User: The target is a DUF7587 domain-containing protein from Aspergillus: MPSWESGRFVYRVESDHSRAQMIEDLGILSEGNQWVPFRPQDWRQRSDLQVELWVHLNWGNRRPTAFISTSSDREWAFHEAKRRRRAGETNVRVHMIDASRLGAYRSREGHKVTVMKLDTWLNVAKTYLPEYADFPCSENEYLFLHCIPEDLIVKTWWW

The starting binder is a nanobody: QVQLVETGGGLVQTGGSLRLSCKASGRTSSIKMYGWFRQAPGKERDFVAKIVGNGLFSTYADSVKGRFTISRDNASNMVYLLMNNLKPEDTAVYYCAASTRLRRYSRSPSSYDYWGQGTQVTVSS

Co-folded model of the target and the binder:
Amino acid sequence: MPSWESGRFVYRVESDHSRAQMIEDLGILSEGNQWVPFRPQDWRQRSDLQVELWVHLNWGNRRPTAFISTSSDREWAFHEAKRRRRAGETNVRVHMIDASRLGAYRSREGHKVTVMKLDTWLNVAKTYLPEYADFPCSENEYLFLHCIPEDLIVKTWWW
Amino acid sequence: QVQLVETGGGLVQTGGSLRLSCKASGRTSSIKMYGWFRQAPGKERDFVAKIVGNGLFSTYADSVKGRFTISRDNASNMVYLLMNNLKPEDTAVYYCAASTRLRRYSRSPSSYDYWGQGTQVTVSS
């Protein structure tokens, strides 16, 4: 995204069929509860992060993870919402999330935020996804760790 | 399959402090949310504070924000409520609660599956 825009936004499509759910006063919480470091200090912590990333990005038979995927591609998000609505999912919505600040920080209301671009997560973990012919390394994908706090959700559209 | 026991209640003067403790036992690894609630005589159970089971996120009722702190000790399966600058209107029976699901309306008592017996907090003028 061009840096001259007024802030950076990422988008998440949800429905009643989504794994992650909005929790009053908190926001969107990850389905998995694994404690994963955002800045690994040793080989064990790095291994834990690598495994969590790999599981999250494996679209097959995967367990819940501590990550929550978002996309900076607004047009993709709206197209995906239409697709889910056509497939019969209920209460389909797109959340617009303030991602103007990345890394690990505290939101305006004091909530812990950890969000980075997928490429940055892979670099922090010192890992590379195997080159899959069919797996795109999404330049638009941003991962939140554990929670997308409610005060970062600036707009929601329903479909 | 989950038991909760509160301790730490008592009598304190206005402006004083107390720390309530809640020990969880049984299948505690399945707990997704802990809450503290309080009930004054003749009133409904009111939300005080909640913390996600992994200890990372917490929130408070407006009436206690800045005075109370909820925390969790992962190693000991303890949940605490530190109450500072206590006022007579904080007088109530305080209950620890737990849920094995993340529920949308987590300020509601109906969202919690397990409850302690309660501990009395009395704040004198």
């Amino acid at each position: 995204m061009p840096s001259w825009e007024s802030g950076r936004f990422v988008y998440r499509v949800e429905s009643d069929h989504s794994r992650a759910q909005m929790i009053e006063d908190l926001g969107i919480l990850s389905e998995g509860n694994q404690w994963v470091p955002f800045r690994p200090q040793d080989w064990r912590q790095r291994s834990d992060l690598q495994v969590e990333l790999w599981v999250h990005l494996n679209w097959g038979n995967r367990r819940p993870t501590a990550f929550i995927s978002t996309s900076s591609d607004r047009e993709w998000a709206f197209h995906e919402a239409k697709r889910r609505r056509r497939a019969g999912e209920t209460n389909v919505r797109v959340h617009m999330i303030d991602a103007s600040r990345l890394g690990a920080y505290r939101s305006r209301e004091g909530h812990k935020v950890t969000v980075m671009k997928l490429d940055t997560w892979l670099n922090v973990a010192k890992t590379y996804l195997p080159e899959y012919a069919d797996f795109p390394c999404s330049e638009n994908e941003y991962l939140f760790l554990h929670c997308i706090p409610e005060d970062l959700i600036v707009k929601t559209w329903w479909w | 399959q989950v038991q909760l026991v509160e301790t730490g209640g008592g009598l304190v003067q206005t402006g004083g402090s107390l720390r309530l403790s809640c020990k969880a036992s049984g299948r505690t690894s399945s707990i997704k949310m802990y809450g503290w609630f309080r009930q004054a005589p003749g009133k409904e159970r009111d939300f005080v504070a909640k913390i996600v089971g992994n200890g990372l996120f917490s929130t408070y009722a407006d009436s206690v924000k800045g005075r109370f702190t909820i925390s969790r000790d992962n190693a000991s399966n303890m949940v605490y409520l530190l109450m500072n600058n206590l006022k007579p209107e904080d007088t109530a029976v305080y209950y620890c609660a737990a849920s094995t699901r993340l529920r949308r309306y987590s300020r509601s008592p109906s969202s919690y599956d397990y409850w302690g017996q309660g501990t009395q907090v009395t704040v004198s003028s």

How does it sit?

Expert: All structures and outcomes here are computed predictions, not assay results. Numbering runs sequentially along each chain, without an antibody scheme.

In the binder's CDR2, Val52, Asn54, Leu56 and Phe57 cover target Leu29, Asn33, Trp35, His146 and Cys147. In CDR3, Leu102 rests on target Ile23 and Leu29, while the backbones of Arg104, Ser106 and Arg107 hydrogen-bond to target Glu24. Binder Lys50 and Arg107 form salt bridges with target Asp25.

User: Does the Phe57→Trp/Arg107→His variant hold the target more tightly?

Expert: Seemingly not; its predicted grip loosens. No reliable pose emerges. Tryptophan may crowd target His146 and Cys147, and histidine is usually uncharged, unlike the arginine paired with Asp25, but the effects cannot be separated.

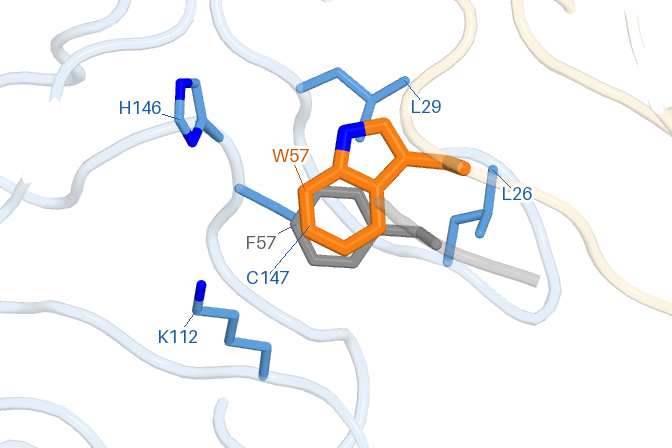
Phe57→Trp near target Lys112, His146 and Cys147, with the old side chain gray, the new orange and target residues blue. The close-ups each come from a single predicted structure, whose polar contacts are dashed; the text follows the consensus of the predictions, so the two can differ.

User: Tell me whether Leu56→Ile/Ser106→Val gains or loses affinity.

Expert: It loses predicted affinity, and its placement is uncertain. Both substitutions add branching near the backbone, where Leu56 meets target Trp35 and His146 and Ser106 bonds to Glu24. Either could be responsible.

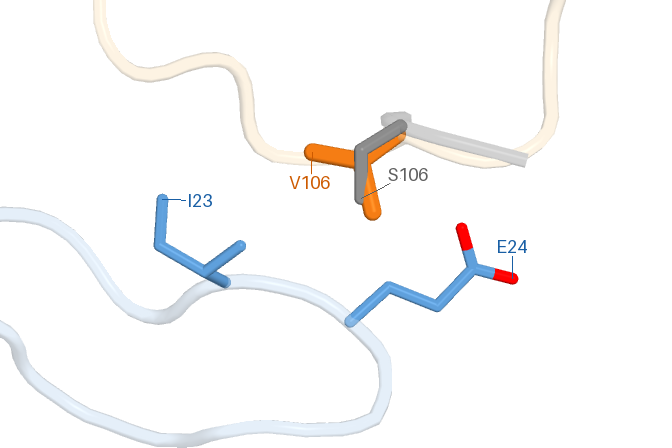
Ser106→Val beside target Ile23 and Glu24.

User: Describe the predicted binding consequence of Phe57→Tyr.

Expert: Improvement. The ring stays against target His146 and Cys147, and now also touches Lys112 and hydrogen-bonds to its backbone. The added hydroxyl probably anchors the ring by supplying a polar partner. This variant becomes the incumbent, the best design so far, on which the next round builds.

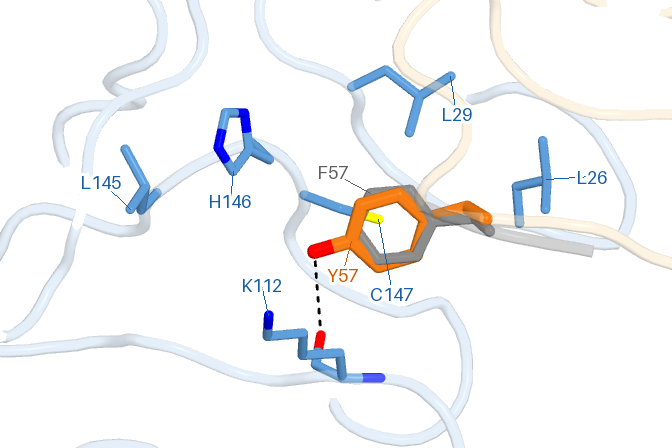
Phe57→Tyr among target Lys112, His146 and Cys147.

User: Does Ser106→Thr/Arg107→His outperform the incumbent?

Expert: Yes, it is predicted to, and both substitutions carry forward. Threonine keeps the backbone bond to target Glu24 and adds packing on Ile23, plausibly through its methyl group. His107 hydrogen-bonds to target Asp25 in place of the salt bridge. Binder Lys50 also loses its bridge, while binder Ile31 gains a backbone bond to target Asn33. Neither substitution earns sole credit.

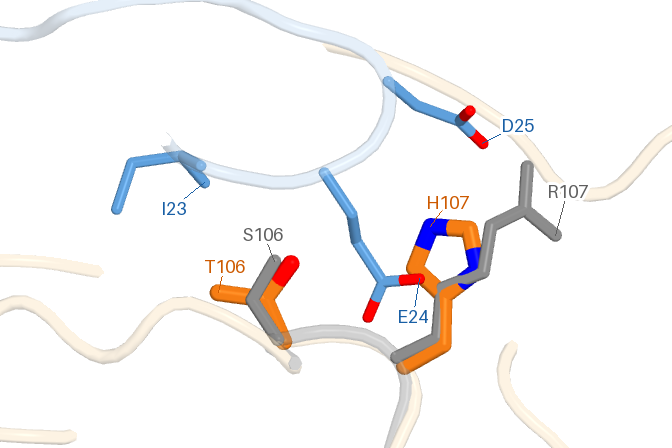
Ser106→Thr/Arg107→His along target Ile23, Glu24 and Asp25.

User: Does Ile31→Thr/Val52→Tyr tighten the hold?

Expert: Seemingly not; the predicted grip loosens greatly, with no dependable pose. Tyrosine may be too large for valine's place against target Leu29, though the CDR1 substitution could also disturb the backbone bond to Asn33.

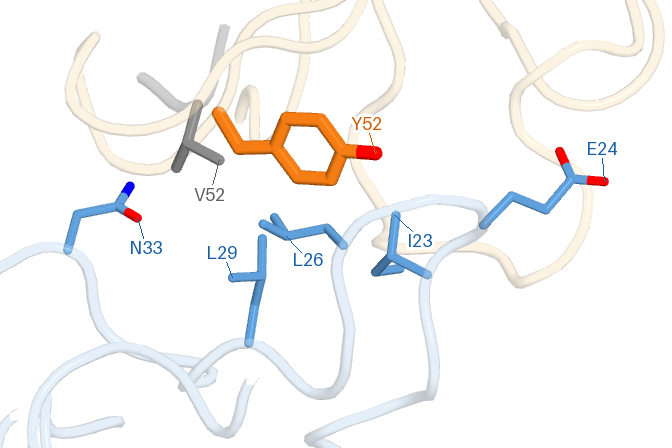
Val52→Tyr near target Leu26, Leu29 and Asn33.

User: Does Tyr57→Phe/Arg103→Lys gain or lose affinity?

Expert: It loses affinity in the prediction. Phenylalanine retains target His146 and Cys147 but gives up tyrosine's contacts with Leu26 and Lys112, including the hydrogen bond. Binder position 103 only grazes Ile23 either way, so the missing hydroxyl is the likelier cause.

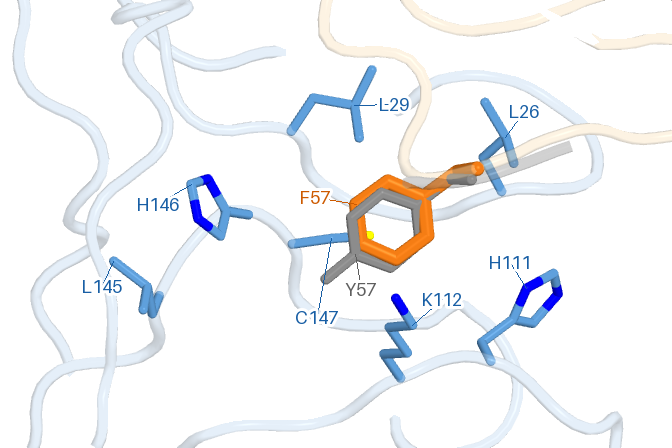
Tyr57→Phe near target Leu26, Lys112, His146 and Cys147.

User: What is the computed effect of Arg104→Phe?

Expert: Decline, and a large one. Arginine pairs backbone to backbone with target Glu24, whereas the variant cannot be placed with confidence. Phenylalanine could in principle make the same bond, so the contacts leave this unexplained.

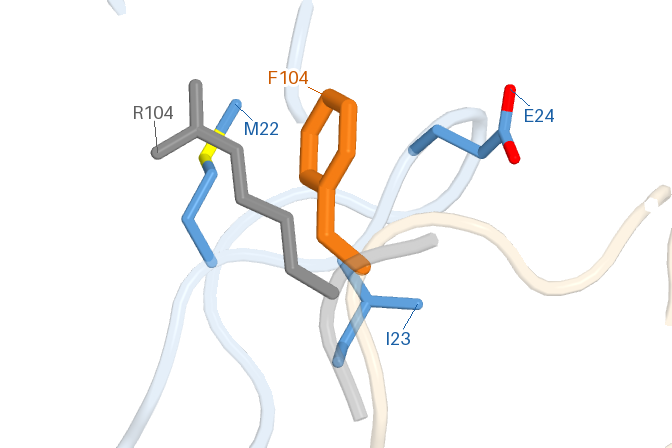
Arg104→Phe beside target Met22, Ile23 and Glu24.

User: Does Arg103→Thr/Thr106→Asn beat the incumbent?

Expert: No, it is predicted to underperform badly and finds no convincing pose. Asparagine lacks the methyl that may help Thr106 sit on target Ile23. Arg103 hardly meets the target, but replacing it could alter CDR3's shape.

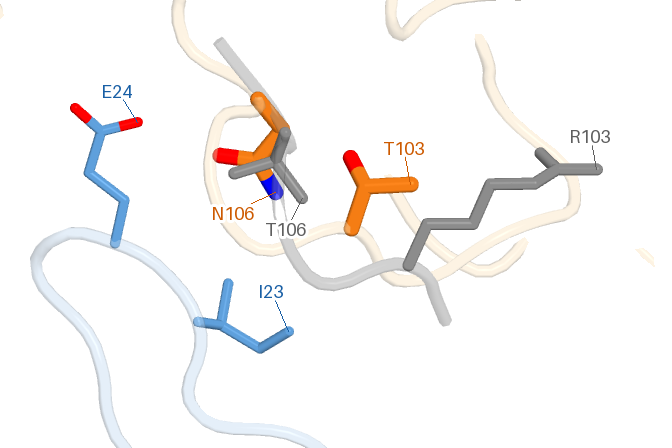
Arg103→Thr/Thr106→Asn near target Ile23 and Glu24.

User: Does Val52→Ile/Tyr57→Phe hold on more tightly?

Expert: Seemingly not; the modelled grip is far looser. Isoleucine still meets target Leu29, and phenylalanine now does too, but the Lys112 bond disappears. Binder Leu102 leaves Leu29, and binder Ile31 and Lys32 lose their bonds to target Asn33 and Glu31. Extra bulk may displace neighboring loops, compounding the hydroxyl's loss.

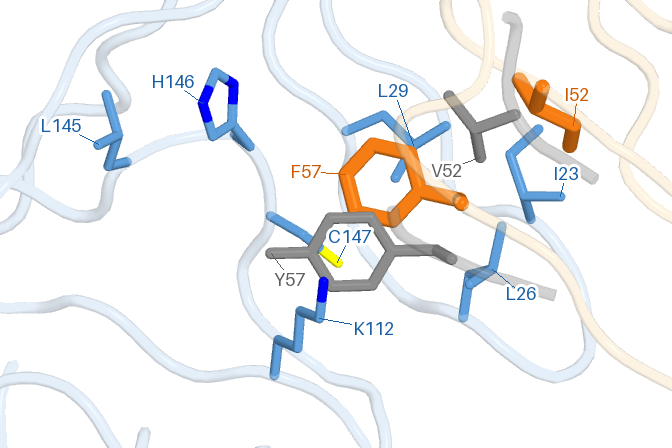
Val52→Ile/Tyr57→Phe around target Leu26, Leu29, His146 and Cys147.

User: Tell me whether Tyr57→Phe/His107→Arg gains or loses affinity.

Expert: It loses a great deal of predicted affinity. Binder Arg107 and Lys50 regain their salt bridges to target Asp25, while position 57 loses Leu26 and Lys112. The restored charge pairs apparently cannot replace tyrosine's anchor.

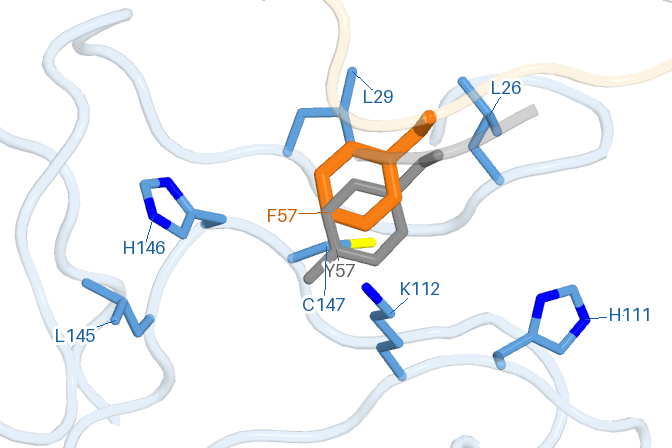
Tyr57→Phe beside target Leu26, Lys112, His146 and Cys147.

User: Give a verdict on the predicted effect of Lys32→Arg/Arg104→Phe.

Expert: Improvement, making this the incumbent. In CDR1, arginine's broad, hydrogen-donating tip suits exposed backbone: it keeps lysine's bond to target Glu31, adds one to Ser30, and the side chain leans on Asn33. Phe104 retains the Glu24 backbone pairing and lies across target Met22, Ile23 and Glu24. Binder Asn54 gains a backbone bond to Asn33, and His107 shifts a hydrogen bond from Asp25 to Glu24.

Phe104 alone does much worse on the same background, so Arg32 may secure a pose in which the ring is useful. Arg32 alone is untested.

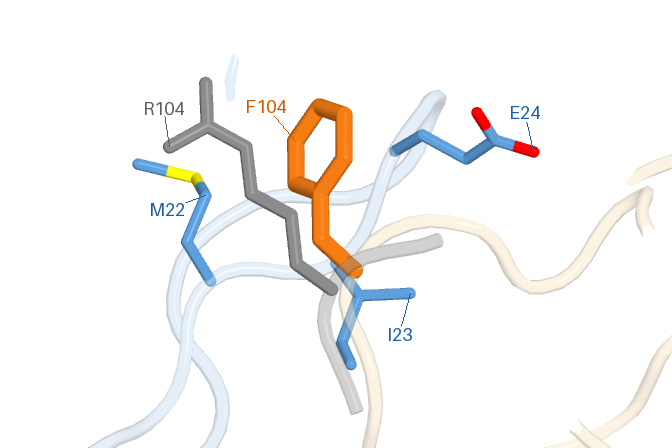
Arg104→Phe against target Met22, Ile23 and Glu24.

User: Does Tyr57→Val outperform the incumbent?

Expert: No, its computed binding is far weaker. Valine reaches only target Leu26, abandoning Lys112, His146 and Cys147, and binder Arg32 and Asn54 lose contacts with Asn33. A short hydrophobic side chain seems unable to span this site.

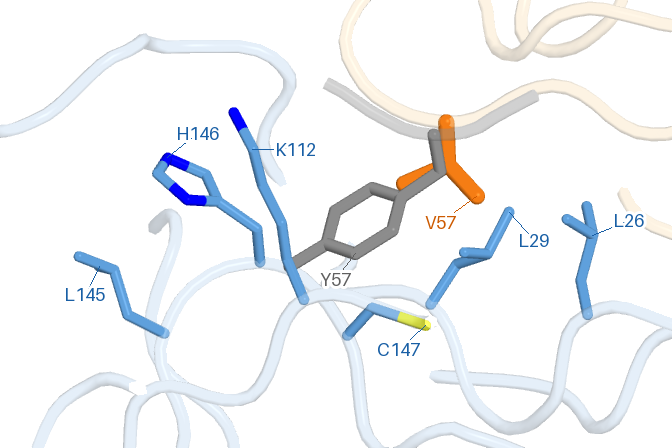
Tyr57→Val near target Leu26, Lys112, His146 and Cys147.

User: Does Val52→Leu/Asn54→His grip more tightly?

Expert: Seemingly not; the predicted hold weakens. Leucine adds target Leu26 to the Leu29 contact, and histidine bonds to Asn33's backbone and touches Trp35, although binder His107 loses a bond to Glu24. The contacts do not clearly explain the decline; broader contact need not mean better fit.

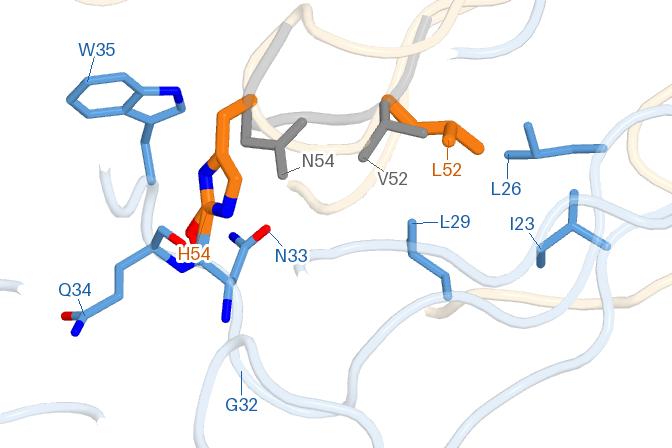
Val52→Leu/Asn54→His near target Leu26, Leu29, Asn33 and Trp35.

User: Does Leu102→Ile/Phe104→Tyr gain or lose affinity?

Expert: Neither; predicted affinity is about unchanged, and the incumbent stays. Isoleucine covers target Gln21, Ile23 and Leu29 as leucine does. Tyrosine reproduces phenylalanine's contacts with Met22, Ile23 and Glu24, and its hydroxyl finds no target partner, unlike at binder position 57.

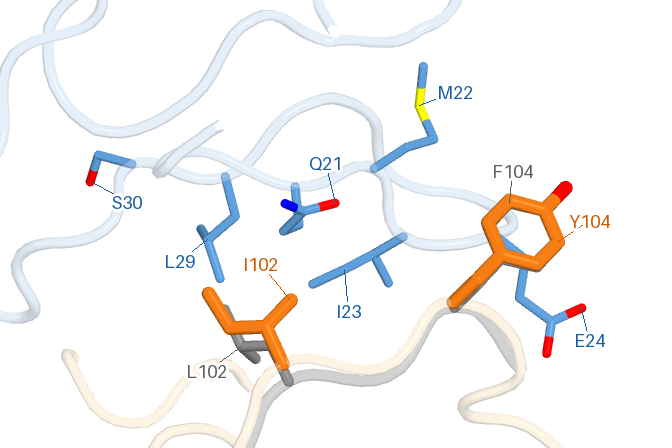
Leu102→Ile/Phe104→Tyr along target Gln21, Met22, Ile23, Glu24 and Leu29.

User: Describe the predicted consequence of Tyr105→Arg/His107→Arg.

Expert: None, or near enough, so neither is kept. Binder position 105 only brushes target Glu24 before and after. Arg107 keeps the backbone bond to Glu24 and, with Lys50, restores the salt bridges to Asp25. Exposed charge pairs must compete with water, which may explain the lack of gain.

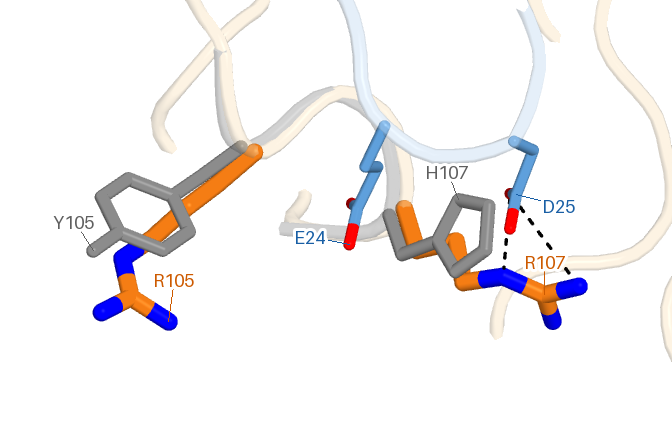
Tyr105→Arg/His107→Arg beside target Glu24 and Asp25.

User: Does Arg32→Tyr/Leu102→Ala outperform the incumbent?

Expert: No, it is predicted to fall far short, without a trustworthy pose. Tyrosine is unlikely to reproduce arginine's bonds to the backbone of target Ser30 and Glu31, and alanine is probably too short to cover Gln21, Ile23 and Leu29. Either loss could suffice.

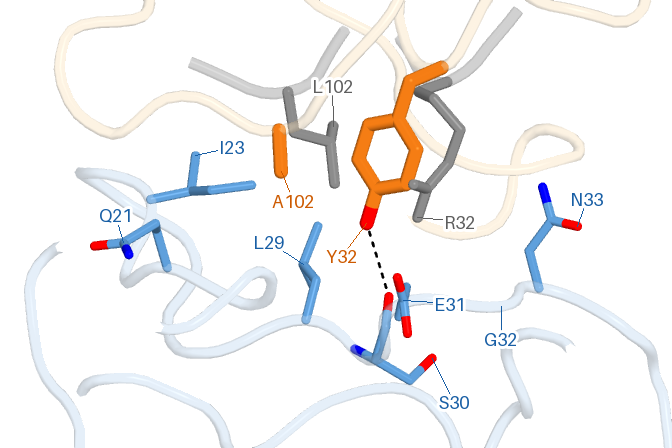
Arg32→Tyr/Leu102→Ala near target Ile23, Leu29, Ser30 and Glu31.

User: Which design is best overall?

Expert: The one carrying Lys32→Arg/Phe57→Tyr/Arg104→Phe/Ser106→Thr/Arg107→His: QVQLVETGGGLVQTGGSLRLSCKASGRTSSIRMYGWFRQAPGKERDFVAKIVGNGLYSTYADSVKGRFTISRDNASNMVYLLMNNLKPEDTAVYYCAASTRLRFYTHSPSSYDYWGQGTQVTVSS

It is predicted to bind far better than the start, with moderate confidence in the modelled interface.

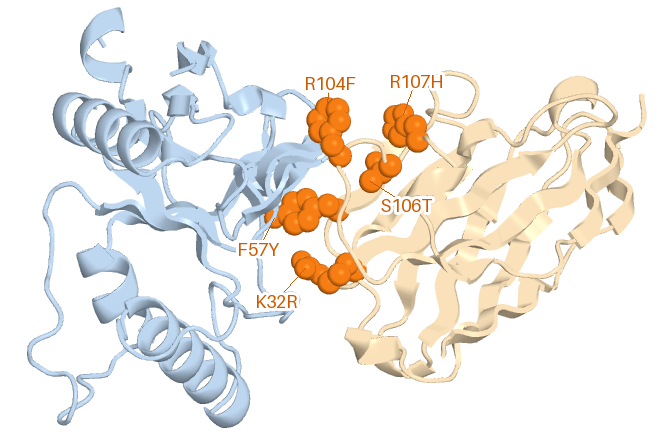
The final complex, with the target pale blue, the binder pale orange and side chains that differ from the start as orange spheres.

User: What does this target want from a binder?

Expert: Most clearly, the predictions favor tyrosine at binder position 57, its ring against target His146 and Cys147 and its hydroxyl within reach of Lys112's backbone. They favor Arg32, bonding to the backbone of target Ser30 and Glu31, together with an aromatic residue at 104 over Met22 and Ile23. Leucine or isoleucine at 102 covers target Ile23 and Leu29, while Thr106 and histidine or arginine at 107 maintain the backbone bonds to Glu24.

They disfavor removing the hydroxyl or ring at 57 and introducing Phe104 without Arg32. Enlarging Val52 and shrinking Leu102 also look risky, though both appear only in paired substitutions. Restoring salt bridges to target Asp25 brings no predicted gain in the combinations tried; close packing and backbone hydrogen bonds seem to matter more.